Researcher: The target is the microcin-D immunity protein of Enterobacteriaceae, and the binder is a nanobody.

Target sequence: MSIKLIDLARQLVSSKISADDFENQFFKSWRDEGKSGQLAKDSKDIGDCAAEIFILADCYTPDSVRRESELDADGLRKEVKATLEKFHLL

Starting nanobody: EVQLVESGGGLVQPGGSLRLSCAASGFTISKYWGSWVRQAPGKGLEWIGRIYLGGRTSYNPSLKSLVTISRDNSKNTLYLQMNSLRAEDTATYYCARISLIYLEPDYWGQGTTVTVSS

Modelled complex:
């Protein structure tokens, strides 16, 4: 169940974890849920929310030199919060 | 029909540079993470680095100063630039497509061999 992915996103938004820790833990949990078949079993809303957050995590970089499409930690946190609000999962 | 074909390997002298190519067919390379991995003779697989959907890269810390991964979406091709090559960089170099479901390689190339020798 992708509730762990949503919980990680909530921890990011509330600053309980850093953007770097979030990225690492999110992709690890995504992999674990993919291997166990849990990603395929998510409800549409949770699955769609997690997929949008995946793209945001993909765009995050800790580097001070960023491409235009990339997010810093503050940008990542802001976009993840907006995504959670969009799906009513904040 | 998914294929990855590495090229650009060969014999190179110590201190030299080499650019490997990984031509993809049967899928759009920018819709997956990509990865480079190598295997030295008699050794296990060693992860080199990864390229993400948006083009961001991350690397094995021990190799970070020596390699650069890039992608040309118009050619559906990944690249591995290697500089300041040493004898210990002698290996077969593989590219891999990373499944977004499993975040693990699901298709591999056959590899291209790099030999660093004087």
């Amino acid at each position: 169940m992708s509730i762990k992915l949503i919980d990680l996103a909530r921890q990011l938004v509330s600053s309980k974890i850093s953007a770097d820790d979030f990225e690492n833990q999110f992709f690890k949990s995504w992999r674990d849920e993919g291997k166990s078949g849990q990603l395929a079993k998510d409800s549409k809303d949770i699955g769609d929310c997690a997929a949008e957050i995946f793209i945001l995590a993909d765009c995050y970089t800790p580097d001070s030199v960023r491409r235009e499409s990339e997010l810093d930690a503050d940008g990542l946190r802001k976009e993840v919060k907006a995504t959670l609000e969009k799906f009513h999962l904040l | 029909e998914v294929q990855l074909v590495e090229s650009g390997g060969g014999l190179v002298q110590p201190g030299g540079s080499l650019r490997l190519s990984c031509a993809a067919s049967g899928f759009t390379i920018s819709k997956y993470w990509g990865s480079w991995v190598r295997q030295a003779p008699g050794k296990g697989l060693e992860w080199i680095g990864r390229i993400y959907l948006g083009g961001r890269t991350s690397y094995n810390p021990s190799l970070k100063s020596l390699v650069t991964i890039s992608r040309d979406n118009s050619k559906n091709t990944l690249y591995l630039q290697m500089n300041s090559l040493r004898a210990e960089d002698t290996a077969t170099y593989y590219c891999a497509r990373i499944s977004l479901i499993y975040l693990e390689p699901d298709y591999w190339g056959q590899g291209t061999t790099v030999t660093v020798s004087s």

Where is the site?

Modeller: It is mostly helical, with the target's aromatic Phe27, Trp30 and Phe54 alongside charged Glu23, Arg31, Lys35 and Asp58, while loops add Tyr60 and Arg67. Numbering is sequential along each chain, not by an antibody scheme. All structures and outcomes here are computed, not measured.

Researcher: Does Gly55Gln in the nanobody's CDR2 increase binding, decrease it or leave it unchanged?

Modeller: It decreases predicted binding. The Gly55 backbone hydrogen-bonds to the target's Arg67. The glutamine variant cannot be placed reliably, so the cause is unclear, and the starting design remains the baseline.

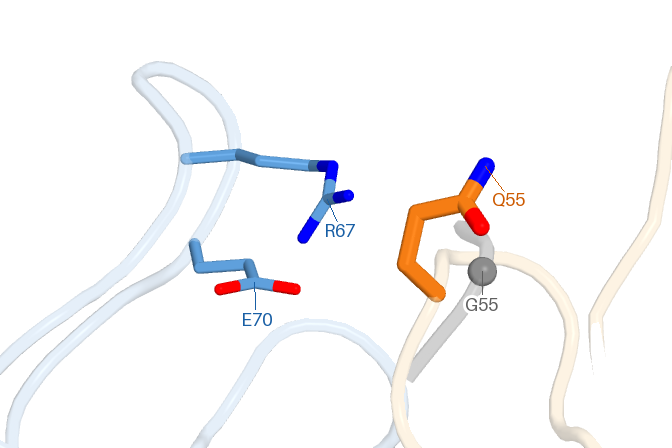
Gly55Gln near target Arg67 and Glu70, with the old residue gray, the new one orange and target residues blue. These views use one predicted model apiece and draw its polar contacts as dashes; the text follows the consensus of the predictions, so the two can differ.

Researcher: What would you anticipate from Tyr52Asp, also in CDR2?

Modeller: A large decline in predicted binding. Tyr52 only grazes the target's Glu23, Phe27 and Asp58, and the variant's pose is uncertain. Aspartate may be repelled by those acidic neighbours.

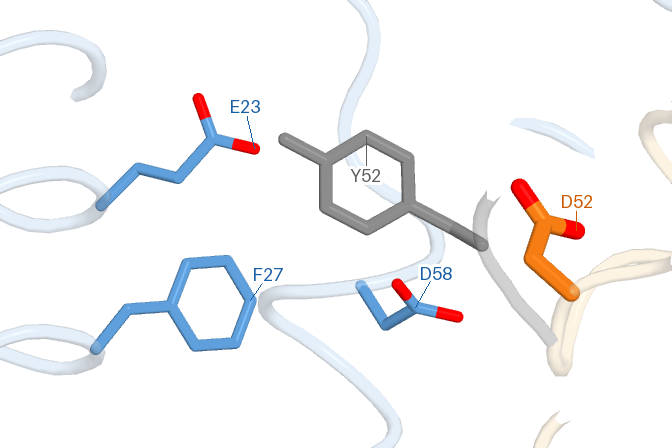
Tyr52Asp beside target Glu23, Phe27 and Asp58.

Researcher: Will Gly54Glu, in the same loop, let the nanobody engage more strongly?

Modeller: No, it is predicted to engage far less strongly. The Gly54 backbone hydrogen-bonds to the target's Asp58 and Arg67. Glutamate yields no dependable pose, perhaps because it brings bulk and negative charge close to Asp58.

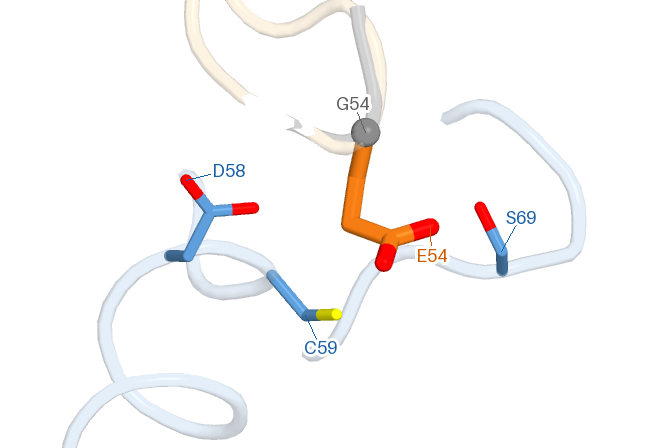
Gly54Glu laid onto the baseline's pose, with target Asp58, Cys59 and Ser69.

Researcher: Briefly, how does Tyr52Lys change binding?

Modeller: It erodes predicted binding, and whether lysine keeps the tyrosine's light contacts is uncertain. Since both charges fare worse here, an uncharged ring may better suit the spot beside the target's Phe27.

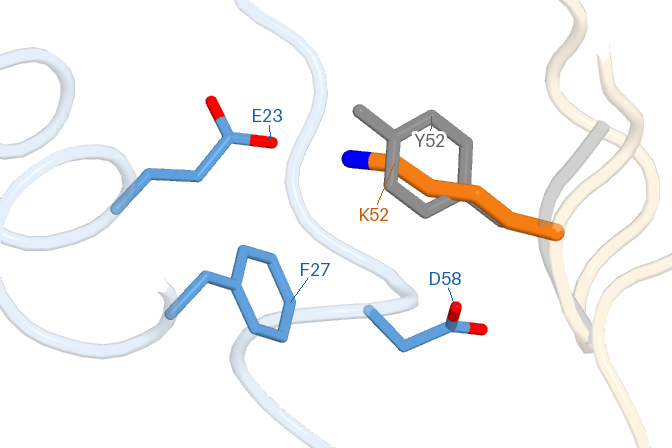
Tyr52Lys beside target Glu23, Phe27 and Asp58.

Researcher: Which binds more tightly, the baseline or the CDR3 variant Tyr102Gly?

Modeller: Neither; they look equivalent in the predictions. Tyr102 rests against the target's Gly34 and Lys35, whereas glycine only brushes them and Arg31. The ring apparently adds little overall, and the baseline stays.

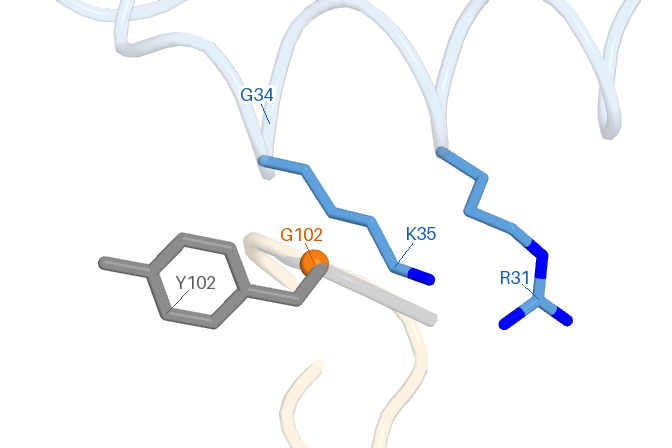
Tyr102Gly with target Arg31, Gly34 and Lys35.

Researcher: What is the expected outcome of Tyr102Ile?

Modeller: Binding is expected to improve. Isoleucine lies against the same target residues, Gly34 and Lys35, and the nanobody's Glu104 gains a salt bridge to the target's Arg31. A compact, branched side chain may sit better where Gly34 leaves the helix surface open. This becomes the baseline.

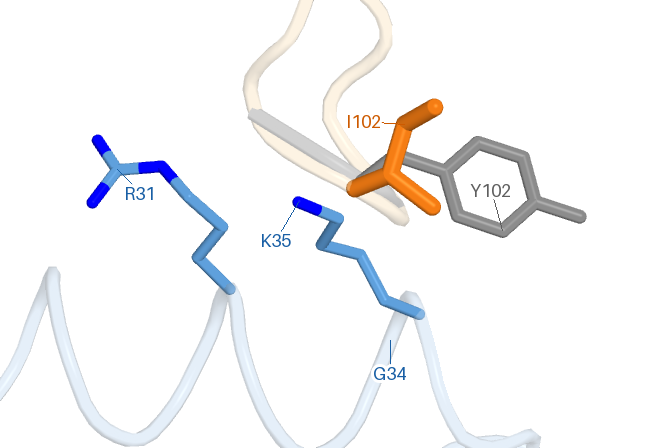
Tyr102Ile with target Arg31, Gly34 and Lys35.

Researcher: Back in CDR2, how would you classify the effect of Gly55Trp?

Modeller: Predicted binding decreases. Tryptophan leans on the target's Arg67, but glycine's backbone hydrogen bond to it disappears, as does a bond from the nanobody's Arg56 to the target's Asp58 backbone. Taken with glutamine, this suggests the position tolerates bulk poorly, and Gly55 stays.

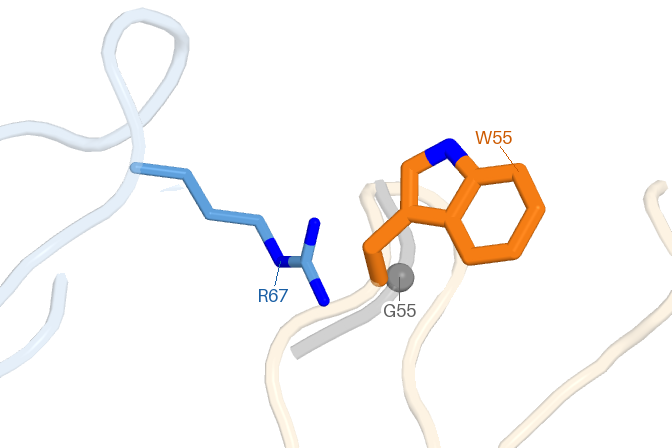
Gly55Trp next to target Arg67.

Researcher: And what would you anticipate from the neighbouring Arg56Lys?

Modeller: An improvement in predicted binding. Lysine keeps arginine's salt bridge to the target's Glu23, its hydrogen bonds to the Asp58 and Tyr60 backbones, and its packing against Tyr60. It adds a bond to the target's Ala57 backbone and packing against Asp58, so its compact charged tip may fit better among the backbone carbonyls. Elsewhere, the nanobody's Tyr52 settles against target Phe27 and Asp58, though its Glu104 loses the bridge to target Arg31. The mutation is carried forward.

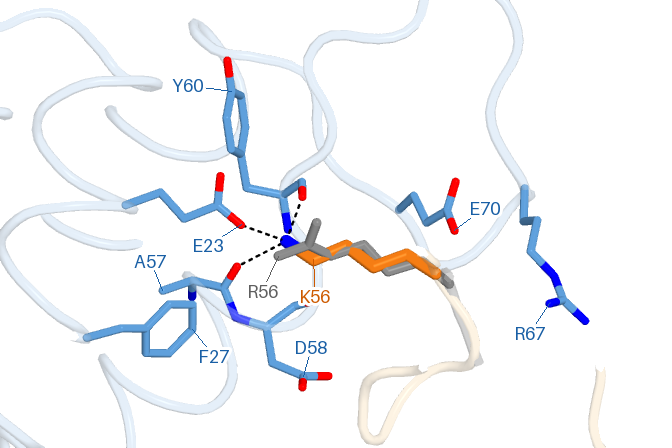
Arg56Lys among target residues including Glu23, Ala57, Asp58 and Tyr60.

Researcher: Will Ile102Met let CDR3 engage the target more strongly?

Modeller: No, modelled binding is weaker. Methionine keeps contact with the target's Lys35 but gives up Gly34, and the nanobody's Tyr52 loses its packing against target Phe27. A flexible, unbranched chain may cover this patch less well, and Ile102 stays.

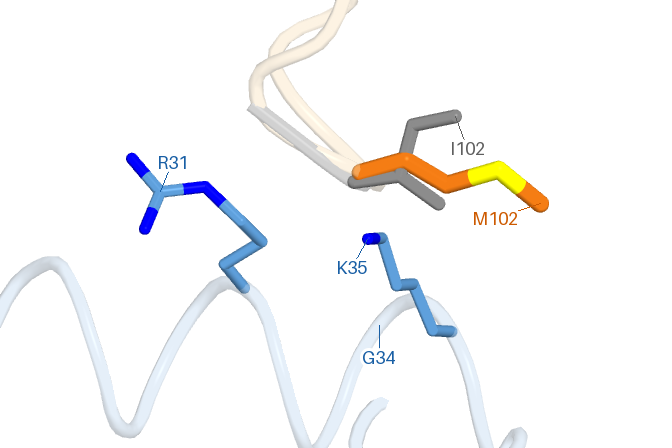
Ile102Met with target Arg31, Gly34 and Lys35.

Researcher: How does Glu104Trp, further along CDR3, change binding?

Modeller: It sharply erodes predicted binding. Glutamate lies against the target's Arg31 and Lys35 and forms a salt bridge with the lysine, while tryptophan merely skims Arg31. This basic patch probably favors an acidic partner.

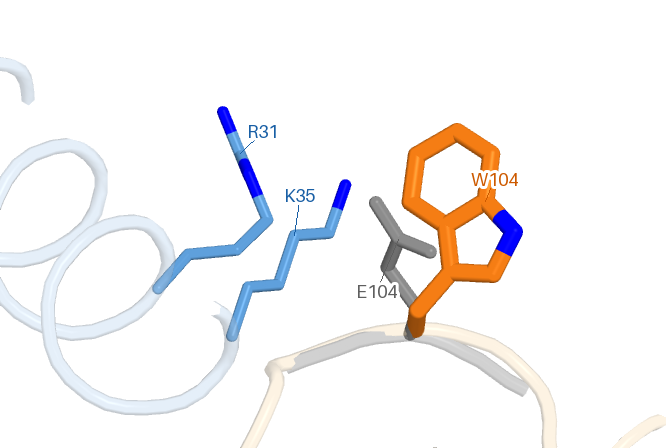
Glu104Trp near target Arg31 and Lys35.

Researcher: Compare Ile101Gln, in the same loop, with the baseline. Which binds more tightly?

Modeller: Neither, as far as the predictions tell. Isoleucine sits against the target's Gly34, and glutamine makes only glancing contact with Trp30, Gly34 and Leu39. That packing seems dispensable, and the baseline is unchanged.

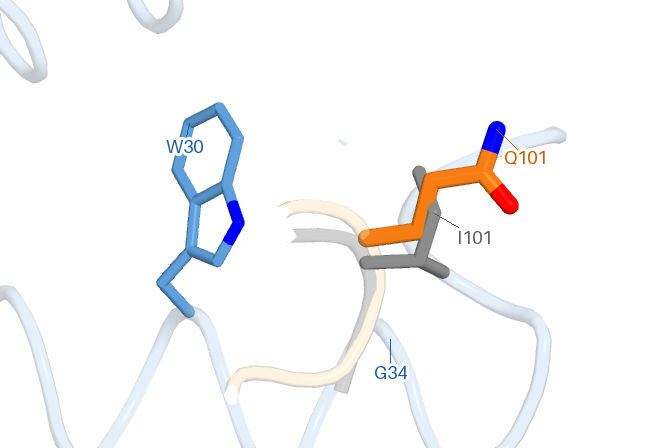
Ile101Gln near target Trp30 and Gly34.

Researcher: What outcome is expected for the CDR3 mutation Leu103Ile?

Modeller: Binding is expected to be greatly impaired. Leucine nestles against the target's Phe27, Trp30, Arg31 and Phe54, and its backbone hydrogen-bonds to Arg31. Isoleucine loses that bond and the Phe54 contact. The nanobody's Tyr52 and Lys56 also lose packing against target Asp58 and Tyr60, respectively. Branching nearer the backbone probably fits this aromatic pocket poorly.

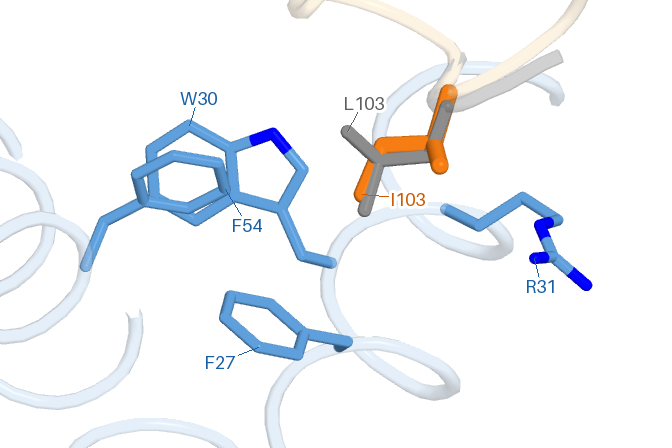
Leu103Ile among target Phe27, Trp30, Arg31 and Phe54.

Researcher: With Leu103Phe, is binding increased, decreased or unchanged?

Modeller: Greatly decreased, in the prediction. No trustworthy pose shows which of leucine's contacts survive. The ring may be too large, and both replacements suggest that being hydrophobic is not enough without the matching shape. Leu103 stays.

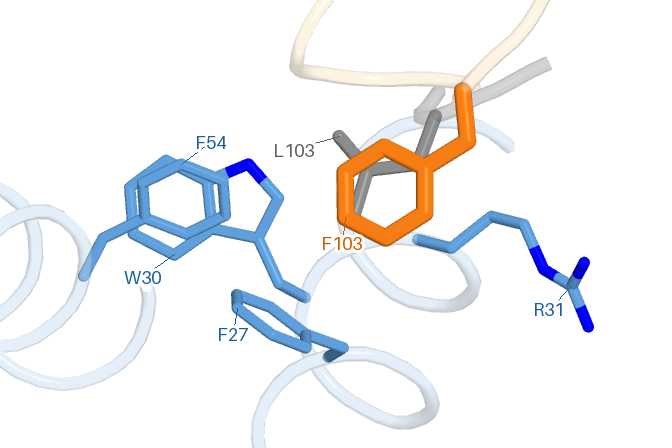
Leu103Phe among target Phe27, Trp30, Arg31 and Phe54.

Researcher: What would you anticipate from Gly54Ser in CDR2?

Modeller: An improvement in computed binding. In this baseline, the Gly54 backbone hydrogen-bonds to the target's Asp58. Serine keeps that bond, adds bonds to the side chain and backbone of Asp58, and fits against it and Cys59, although the nanobody's Tyr52 loses packing against target Phe27. A small hydroxyl donor plausibly suits this aspartate where the larger, negative glutamate does not. Ser54 joins the baseline.

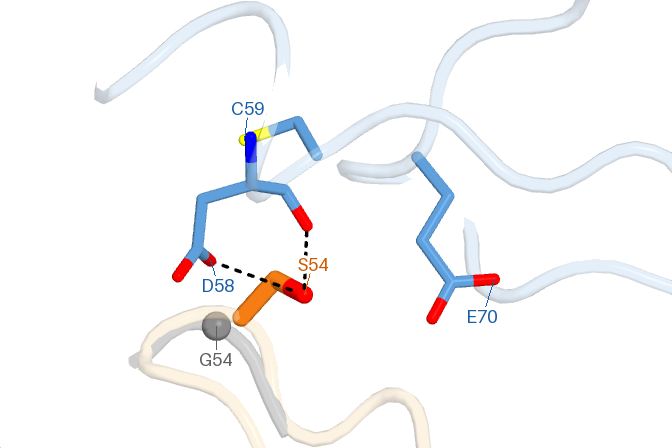
Gly54Ser with target Asp58, Cys59 and Glu70.

Researcher: Will Lys56Leu let the nanobody engage more strongly?

Modeller: No, far less strongly, according to the prediction. Lysine pairs with the target's Glu23 and hydrogen-bonds to the Ala57, Asp58 and Tyr60 backbones. The variant's placement is uncertain, but a leucine side chain can do neither, which probably explains the drop.

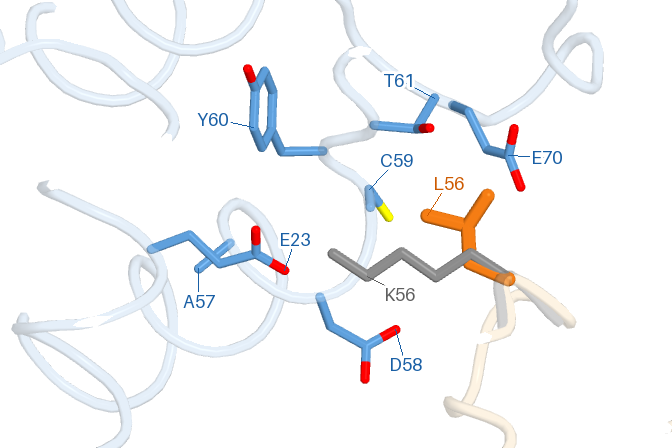
Lys56Leu laid onto the baseline's pose, with target residues including Glu23, Ala57, Asp58 and Tyr60.

Researcher: How does Ile101Val in CDR3 change binding?

Modeller: It leaves predicted binding about as it is. In this baseline, isoleucine only lightly touches the target's Trp30, Gly34 and Leu39, while valine rests against Gly34. As with glutamine, the position appears tolerant, and Ile101 stays.

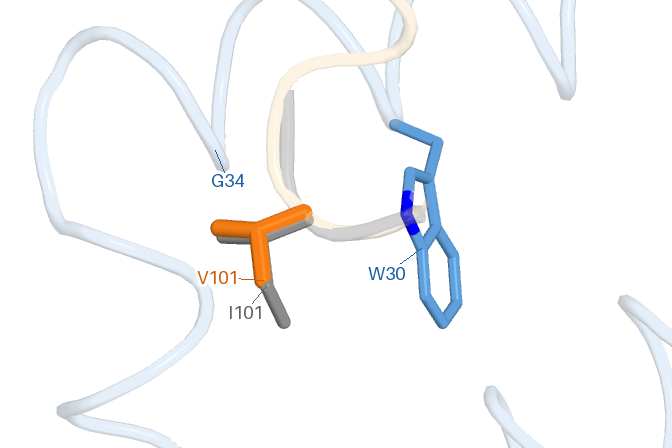
Ile101Val near target Trp30 and Gly34.

Researcher: Which design is best overall?

Modeller: The one carrying Tyr102Ile, Arg56Lys and Gly54Ser. It is predicted to bind far better than the start, with a confidently modelled interface.

Its sequence: EVQLVESGGGLVQPGGSLRLSCAASGFTISKYWGSWVRQAPGKGLEWIGRIYLSGKTSYNPSLKSLVTISRDNSKNTLYLQMNSLRAEDTATYYCARISLIILEPDYWGQGTTVTVSS

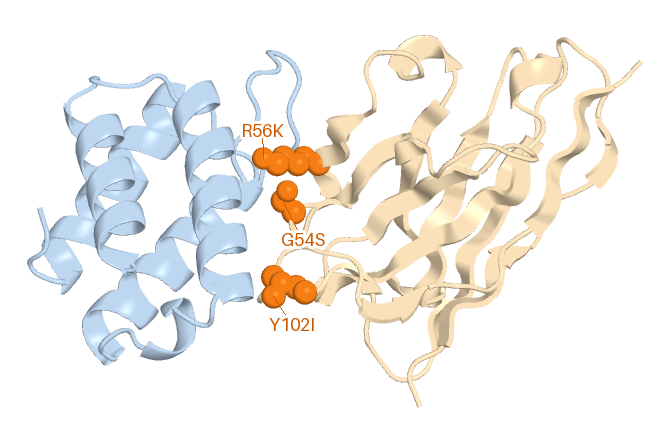
The whole final complex, with the target pale blue, the nanobody pale orange and its changed side chains, Ser54, Lys56 and Ile102, as orange spheres.

Researcher: What does this target want from a binder?

Modeller: The predictions favor a closely fitted hydrophobic core with polar contacts around it. Leucine at nanobody position 103 fits the target's Phe27, Trp30 and Phe54. The nanobody's Trp33 and Leu100 also cover that aromatic patch, and its Trp33 and Leu53 hydrogen-bond to target Asp58, though no variant tests them.

In CDR2, the predictions favor a small hydrogen-bond donor, serine, at 54 for the target's Asp58, and lysine at 56 for its Glu23 and nearby backbone, with tyrosine kept at 52 and glycine at 55. In CDR3, they favor branched isoleucine at 102 against the target's Gly34 and Lys35, and acidic glutamate at 104, which in the final design forms salt bridges with target Arg31 and Lys35. Position 101 accepts either replacement tried.

They disfavor charge at 52, glutamate at 54, bulk at 55, methionine at 102, a reshaped side chain at 103, and hydrophobic replacements for the charges at 56 and 104.